Scientist: The target is a Mor transcription activator domain-containing protein from Sphingobium: MRGPGSYHGSDIFQAVADVIGVEATEKLCRALGGTRLYVPATIGAHHPIAVAVGPESAAKIADHFHRTVLALPKGLSRRERVLELRRTTEMTVQEIALATDYTEAGVYKILAEERGGQLDLFNTRIR
The starting design is a 65-residue minibinder: MSPAERQLRRAMREGPVDDWADAESRLYNELVAQGYSQGEINRQIDEFQRLLAIALAEYARRAAQ

Predicted complex (target, then binder):
């Protein structure tokens, strides 16, 4: 589905990632996500988009999305990425650590800190 | 003076030629904040792009002299 104007929130990350790749889209979301972002016809080197993703990716964004408003999701921190991967995938701690640039010990620490404010999922139900 | 012309003149006064196009984003945000309709916004963006093309052509002519 393609049209001028705003993209749907759930589709926005992927639409941008199809143009500039996932890594650059994550950078864009970290820098400018959580706000409505107007894409002009030409993006100069000092425009916040170009500062966030570099001039080559910024030019691709302008070429594809000019005169639209992107409602980018707020970017996830490395810690939040660990938690998201644990919740939504079957990745091991080792795989999560590699994907997020943490050590395995760092990933375990993050998961333990998050668990401290939630029900203990390791308890066996006694009924 | 139209909002489009005002924003372009500001960019030309405040920054290098390579940054003039960036004023389109400021124009858009200003018009939204002031409650312009999408049709009015589109006309102002069209005017901005036309004025920018003229300004860039003039800049190039002066640089060639």
């Amino acid at each position: 589905m393609r049209g001028p104007g705003s993209y749907h929130g759930s589709d926005i990350f992927q639409a941008v990632a199809d143009v500039i790749g996932v890594e650059a889209t994550e950078k864009l979301c970290r820098a400018l996500g959580g706000t409505r972002l107007y894409v002009p016809a030409t993006i100069g080197a000092h425009h916040p988009i170009a500062v966030a993703v570099g001039p080559e990716s910024a030019a691709k964004i302008a070429d594809h999305f000019h005169r639209t408003v992107l409602a980018l999701p707020k970017g996830l921190s490395r810690r939040e990425r660990v938690l998201e991967l644990r919740r939504t995938t079957e990745m091991t701690v080792q795989e999560i650590a590699l994907a997020t640039d943490y050590t395995e010990a760092g990933v375990y620490k993050i998961l333990a800190e998050e668990r401290g404010g939630q029900l203990d999922l390791f308890n066996t139900r006694i009924r | 003076m139209s909002p489009a012309e005002r924003q372009l003149r500001r960019a030309m006064r405040e920054g290098p030629v390579d940054d003039w196009a960036d004023a389109e984003s400021r124009l858009y945000n200003e018009l939204v904040a002031q409650g312009y309709s999408q049709g009015e916004i589109n006309r102002q963006i069209d005017e901005f792009q036309r004025l920018l093309a003229i300004a860039l052509a003039e800049y190039a002519r002066r640089a060639a002299q």
Where do they meet?

Colleague: The site comprises target Y38, V39, R67 and V69 in strands, and the loop from P40 to H47. The binder faces it with its second and third helices. Every structure and every gain, loss or lack of change here is computed rather than measured.

Scientist: Taking the best design so far as the template, what does A21P+N29M+E30Y+Q49L do?

Colleague: Binder A21 rests against target T42, Q49 grazes target A41 and R67, and the others make no steady contact. The variant is predicted to be beneficial and becomes the template. Contacts at those positions are unchanged, so they don't explain it, though proline may stiffen the early part of helix 2.

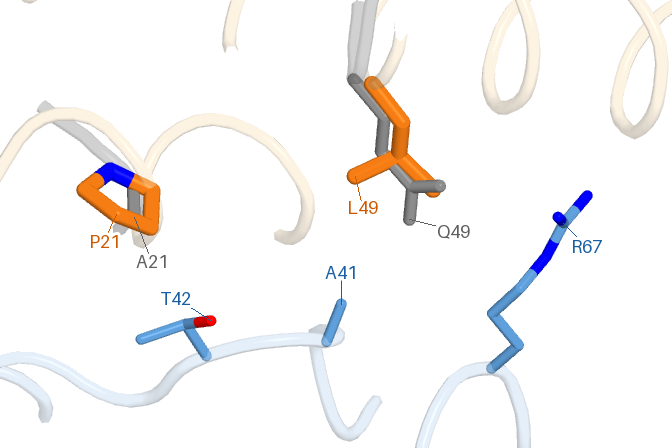
A21P and Q49L near target A41, T42 and R67, with old side chains gray, new ones orange and target residues blue. Only one of the repeated predictions is pictured each time, with dashes for its possible hydrogen bonds; the text counts only contacts that most of the models share.

Scientist: And D18L+P21A+E24T+Y28E?

Colleague: D18 brushes target G44, and P21 meets target T42. E24 hydrogen-bonds to target Y38 and the A41 backbone, lying against Y38 and P40, while Y28 covers target Y38 and V69. The change is predicted to be strongly deleterious, with no reliable placement. Threonine probably lacks the reach, and glutamate replaces a nonpolar ring with charge.

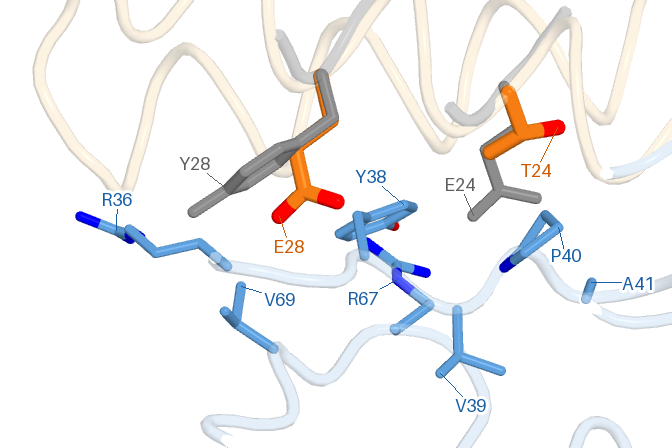
E24T and Y28E on the earlier pose, near target Y38, P40 and V69.

Scientist: What about D22N alone?

Colleague: D22, in helix 2, hydrogen-bonds to the target's G44 backbone and leans on its H47. This mutation is predicted to be strongly beneficial and joins the template. N22 keeps both interactions and also presses against G44, while binder D19 gains a hydrogen bond to the target's H46 backbone. A neutral amide, able to donate as well as accept, may suit this loop better than another negative charge near binder D18 and D19.

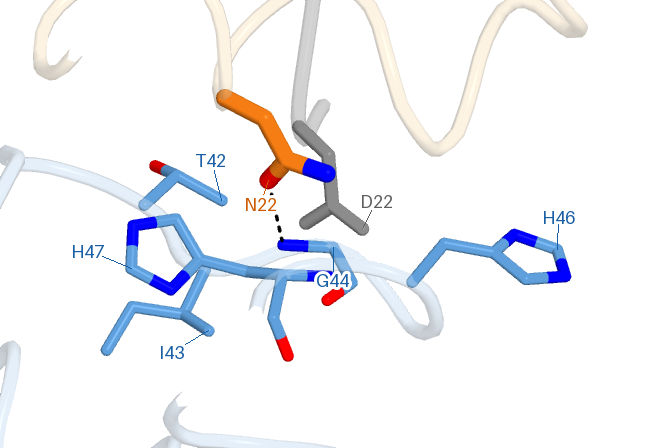
D22N beside target G44, H46 and H47.

Scientist: How does D18E+N22F+Y28R+I45L fare?

Colleague: D18 skims target G44 and A45, N22 holds the loop, Y28 covers the strands, and I45 lies against target R67. The set is predicted to be highly deleterious, and its docking is uncertain. Phenylalanine cannot reproduce the amide's hydrogen bond, which may contribute.

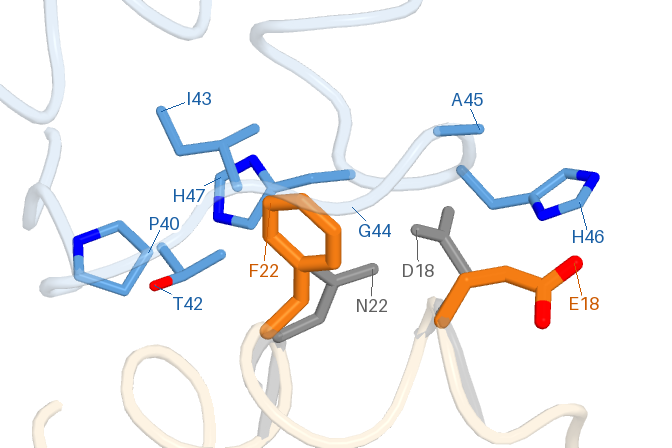
N22F and D18E on the earlier pose, near target G44, A45 and H47.

Scientist: What happens with D18A+S25D+D46E+L49K?

Colleague: S25 hydrogen-bonds to target H47, D46 forms a salt bridge with target R67, and D18 and L49 touch only lightly. It is predicted to be strongly deleterious. The binder shifts: D25 pairs with target R67, E46 with target R36, and K49 bonds to the R67 backbone. These new partners apparently don't compensate for the original arrangement.

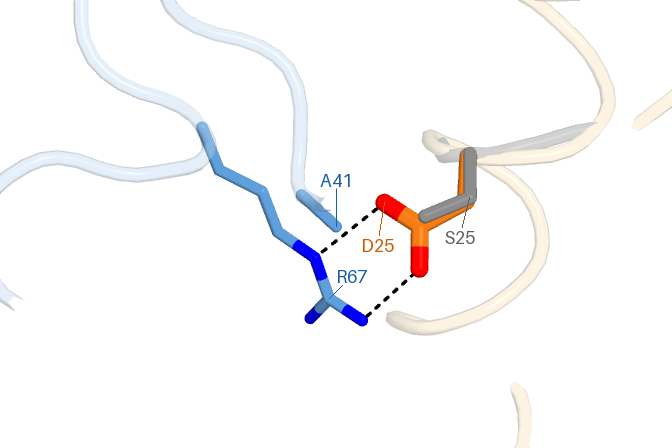
S25D near target A41 and R67, with the old binder laid onto the new pose.

Scientist: And S25V+Y28T+N42W+D46I?

Colleague: S25 bonds to target H47 and Y28 covers the strands, while N42, through a backbone hydrogen bond, and D46 engage target R67. This combination is predicted to be very deleterious, leaving no dependable pose. Valine and isoleucine cannot replace the lost hydroxyl and charge, a plausible cause.

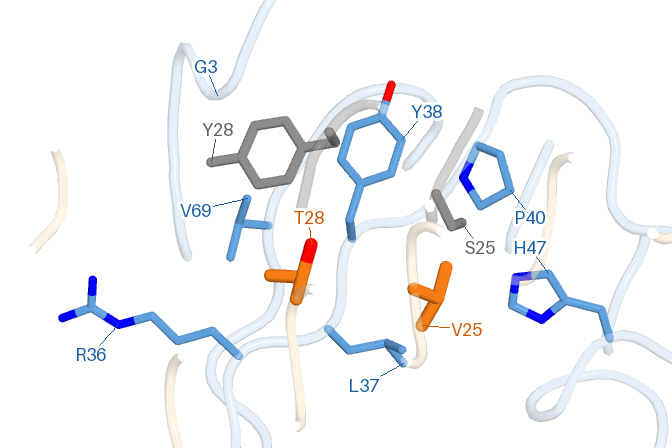
S25V and Y28T near target Y38, H47 and V69.

Scientist: What of E24L+S25L+Y28I+Q38V?

Colleague: The first three address target Y38, H47 and V69, among others; binder Q38 has no stable partner. The effect is predicted to be strongly deleterious, and the fit is unresolved. Aliphatic side chains offer no hydrogen bonds, so extra hydrophobicity seems a poor trade.

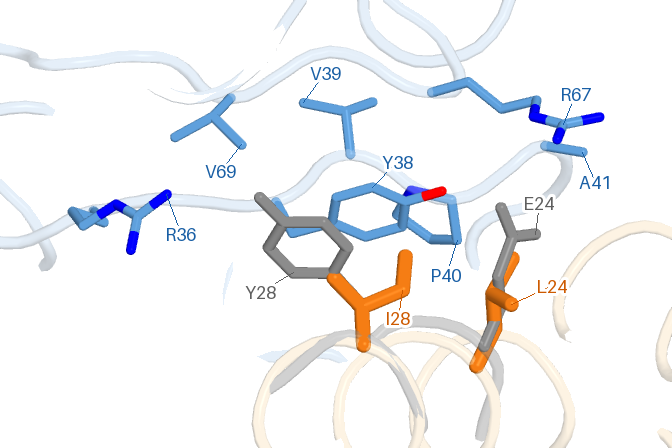
E24L and Y28I on the earlier pose, near target Y38, A41 and V69.

Scientist: How about D18E+D19L+E24Q+Y28H?

Colleague: D18 skims the loop, and D19 bonds to target H46 and the A45 and H46 backbone. E24 and Y28 flank target Y38. The variant is predicted to be highly deleterious, with no convincing complex. Leucine forfeits D19's hydrogen bonds, so the milder-looking E24Q can't be judged separately.

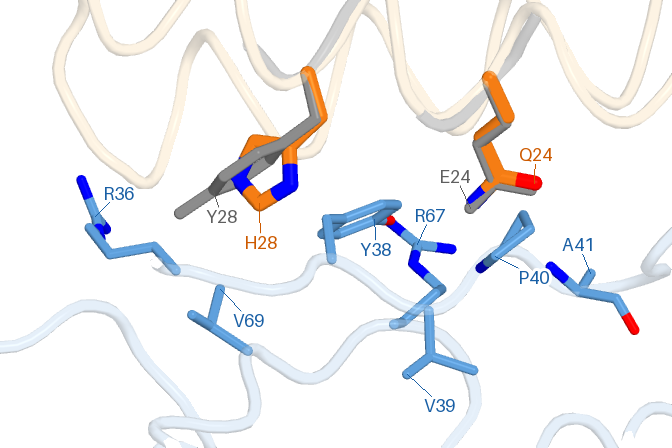
E24Q and Y28H on the earlier pose, near target Y38, P40 and V69.

Scientist: And G15L+N22D+S25E+Q34R?

Colleague: N22 and S25 both meet target H47, with N22 also bonding to target G44; the others lack steady contacts. Together the mutations are predicted to be strongly deleterious. D22 only grazes H47, E25 moves against target Y38, and binder L49 settles on target A41. The lost loop hydrogen bonds are a likely reason, consistent with the preference for N22.

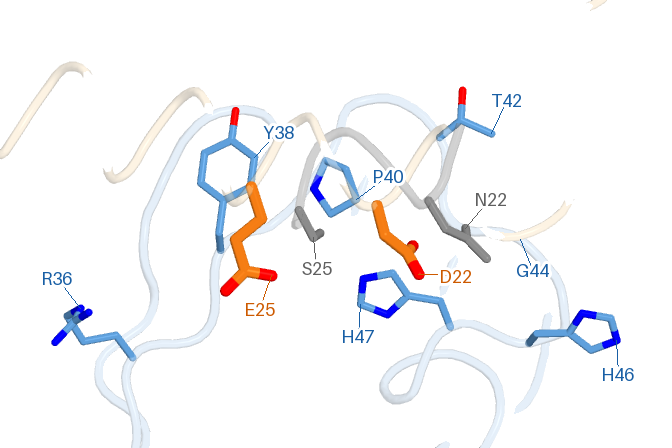
N22D and S25E near target Y38, G44 and H47.

Scientist: What does N22D+E24L+Q38R+N42H give?

Colleague: N22 bonds to target G44, E24 to target Y38 and A41, and N42 to target R67; Q38 is unengaged. That is predicted to be very deleterious, without a trustworthy pose. It undoes the favored amide and removes E24's carboxylate, and either could matter.

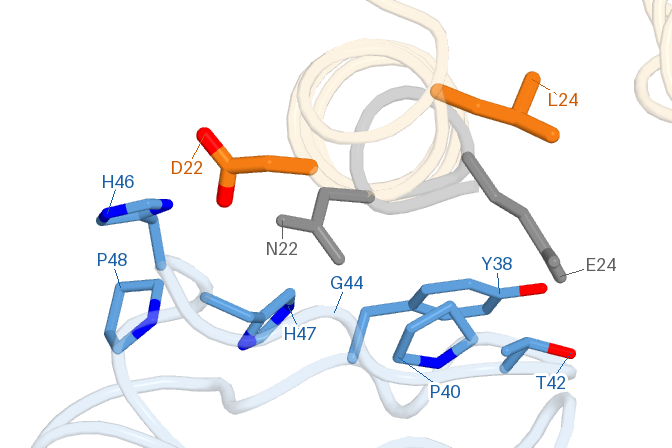
N22D and E24L on the earlier pose, near target Y38, G44 and H47.

Scientist: And E24S+S25Q+N42R+I45A?

Colleague: E24 and S25 bond to target Y38 and H47, respectively, while N42 and I45 contact target R67. The result is predicted to be strongly deleterious, and placement is unclear. Serine and alanine may be too short, and the new arginine could repel R67.

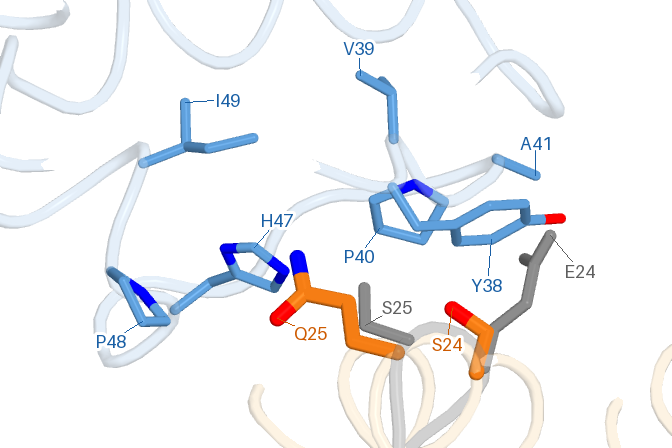
E24S and S25Q on the earlier pose, near target Y38, A41 and H47.

Scientist: What about D18S+D19E+P21S+L49V?

Colleague: D19 grips target A45 and H46, P21 rests on target T42, and D18 and L49 make glancing contact. This is predicted to be highly deleterious. Yet S18 and N22 gain backbone hydrogen bonds with target A45, and S21 bonds to the target's T42 and G44 backbone. E19 keeps its bond to H46 but loses those to the backbone, and V49 disengages. The contacts don't clearly explain so large a drop, though losing D19's fit or proline's rigidity might.

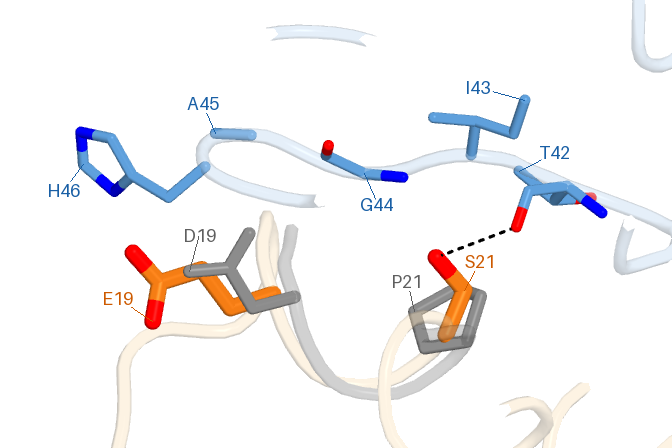
D19E and P21S near target T42, G44, A45 and H46.

Scientist: How does D18M+P21R+I45M+L49I do?

Colleague: P21 and I45 lie against target T42 and R67, respectively, with D18 and L49 at the margins. It is predicted to be strongly deleterious, yielding no credible docking. Long, flexible side chains may fit poorly where compact ones sat.

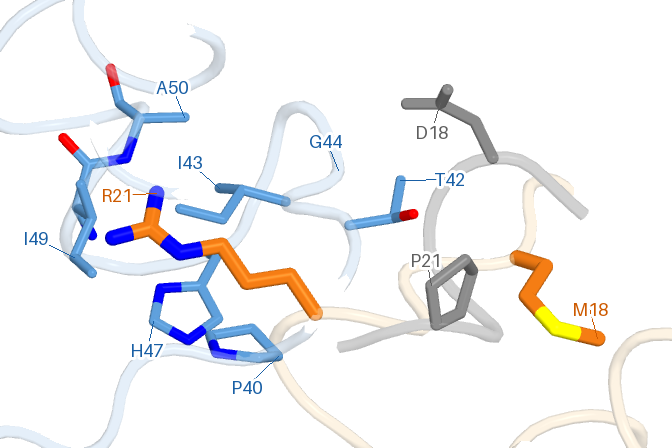
P21R and D18M on the earlier pose, near target T42, G44 and H47.

Scientist: And R26E+Q38H+N42D+A57R?

Colleague: Only N42 has a steady contact, its backbone hydrogen bond with target R67. The variant is predicted to be beneficial, and the template takes all four mutations. D42 keeps that bond and adds a salt bridge to R67, while the others remain unengaged. Charge pairing is the likeliest explanation, although no variant isolates it.

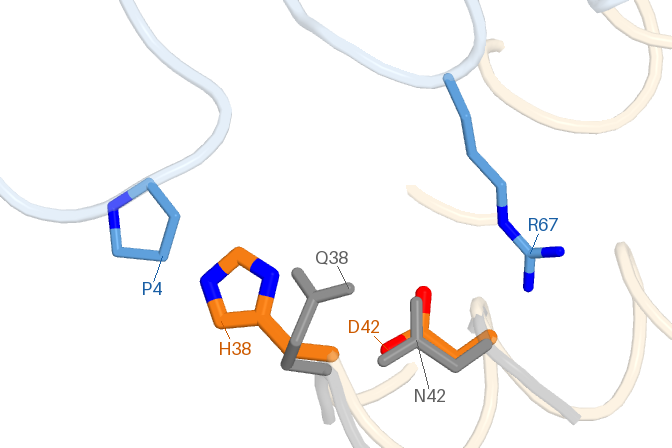
N42D and Q38H near target P4 and R67.

Scientist: What about P21I+E24D+Y28W+L49V?

Colleague: P21 meets target T42, E24 and Y28 share target Y38, and L49 is peripheral. The set is predicted to be very deleterious, with its pose in doubt. Aspartate keeps the charge but may fall short, and tryptophan may crowd the strands.

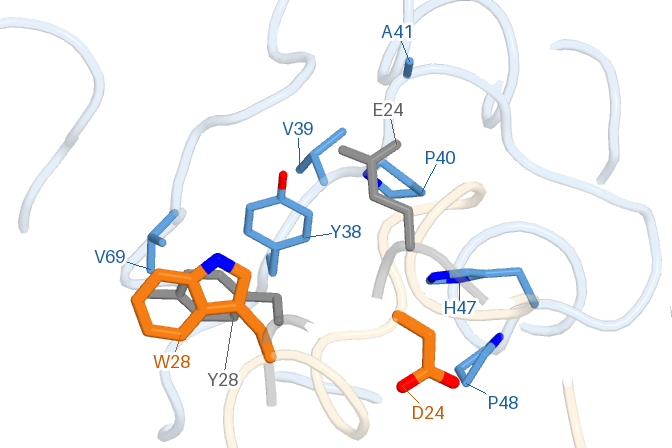
E24D and Y28W on the earlier pose, near target Y38, A41 and V69.

Scientist: And E24D+Y28F+D42R+I45M?

Colleague: E24 and Y28 contact target Y38, while D42 and I45 contact target R67. This is predicted to be strongly deleterious, and no reliable complex emerges. Reversing the charge facing R67 and shortening E24 are both plausible causes, so phenylalanine's own effect is unknown.

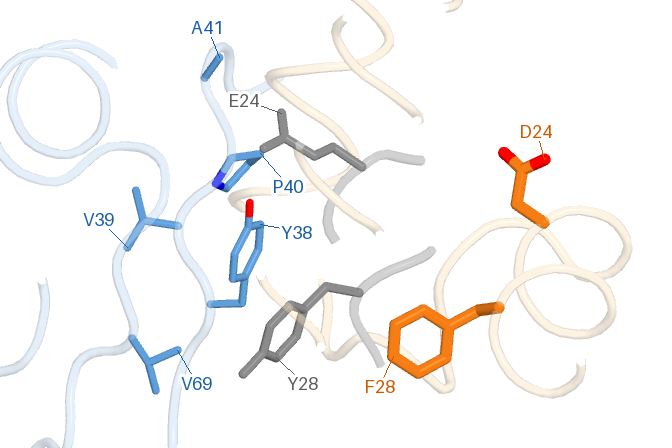
E24D and Y28F on the earlier pose, near target Y38, P40 and V69.

Scientist: Which design comes out best?

Colleague: The one carrying A21P+D22N+R26E+N29M+E30Y+Q38H+N42D+Q49L+A57R, predicted to be far better than the start, with a confidently modelled interface: MSPAERQLRRAMREGPVDDWPNAESELYMYLVAQGYSHGEIDRQIDEFLRLLAIALREYARRAAQ

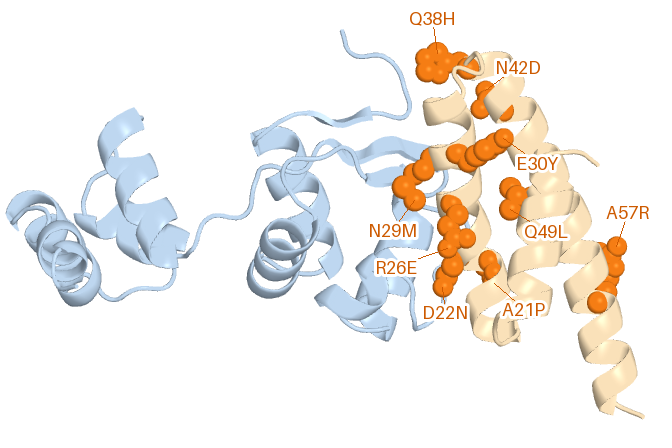
The final complex, with the target pale blue, the binder pale orange and side chains that differ from the start as orange spheres.

Scientist: So what does this target want?

Colleague: Along its loop, the predictions favor compact side chains on binder helix 2: D18 and D19 bonding to target A45, D19 also to H46, P21 against target T42, neutral N22 at target G44, and S25 at target H47. Around target Y38, they favor a long acid, binder E24, and an aromatic ring, binder Y28, which also covers target V69. Target R67 suits the acidic D42 and D46 of helix 3, with binder I45 alongside.

They disfavor variants that make the polar positions hydrophobic, shorten E24, replace Y28, put acids at binder positions 22 or 25, or put arginine at binder position 42. Only D22N is tested alone, so the other preferences are inferences from combined mutations.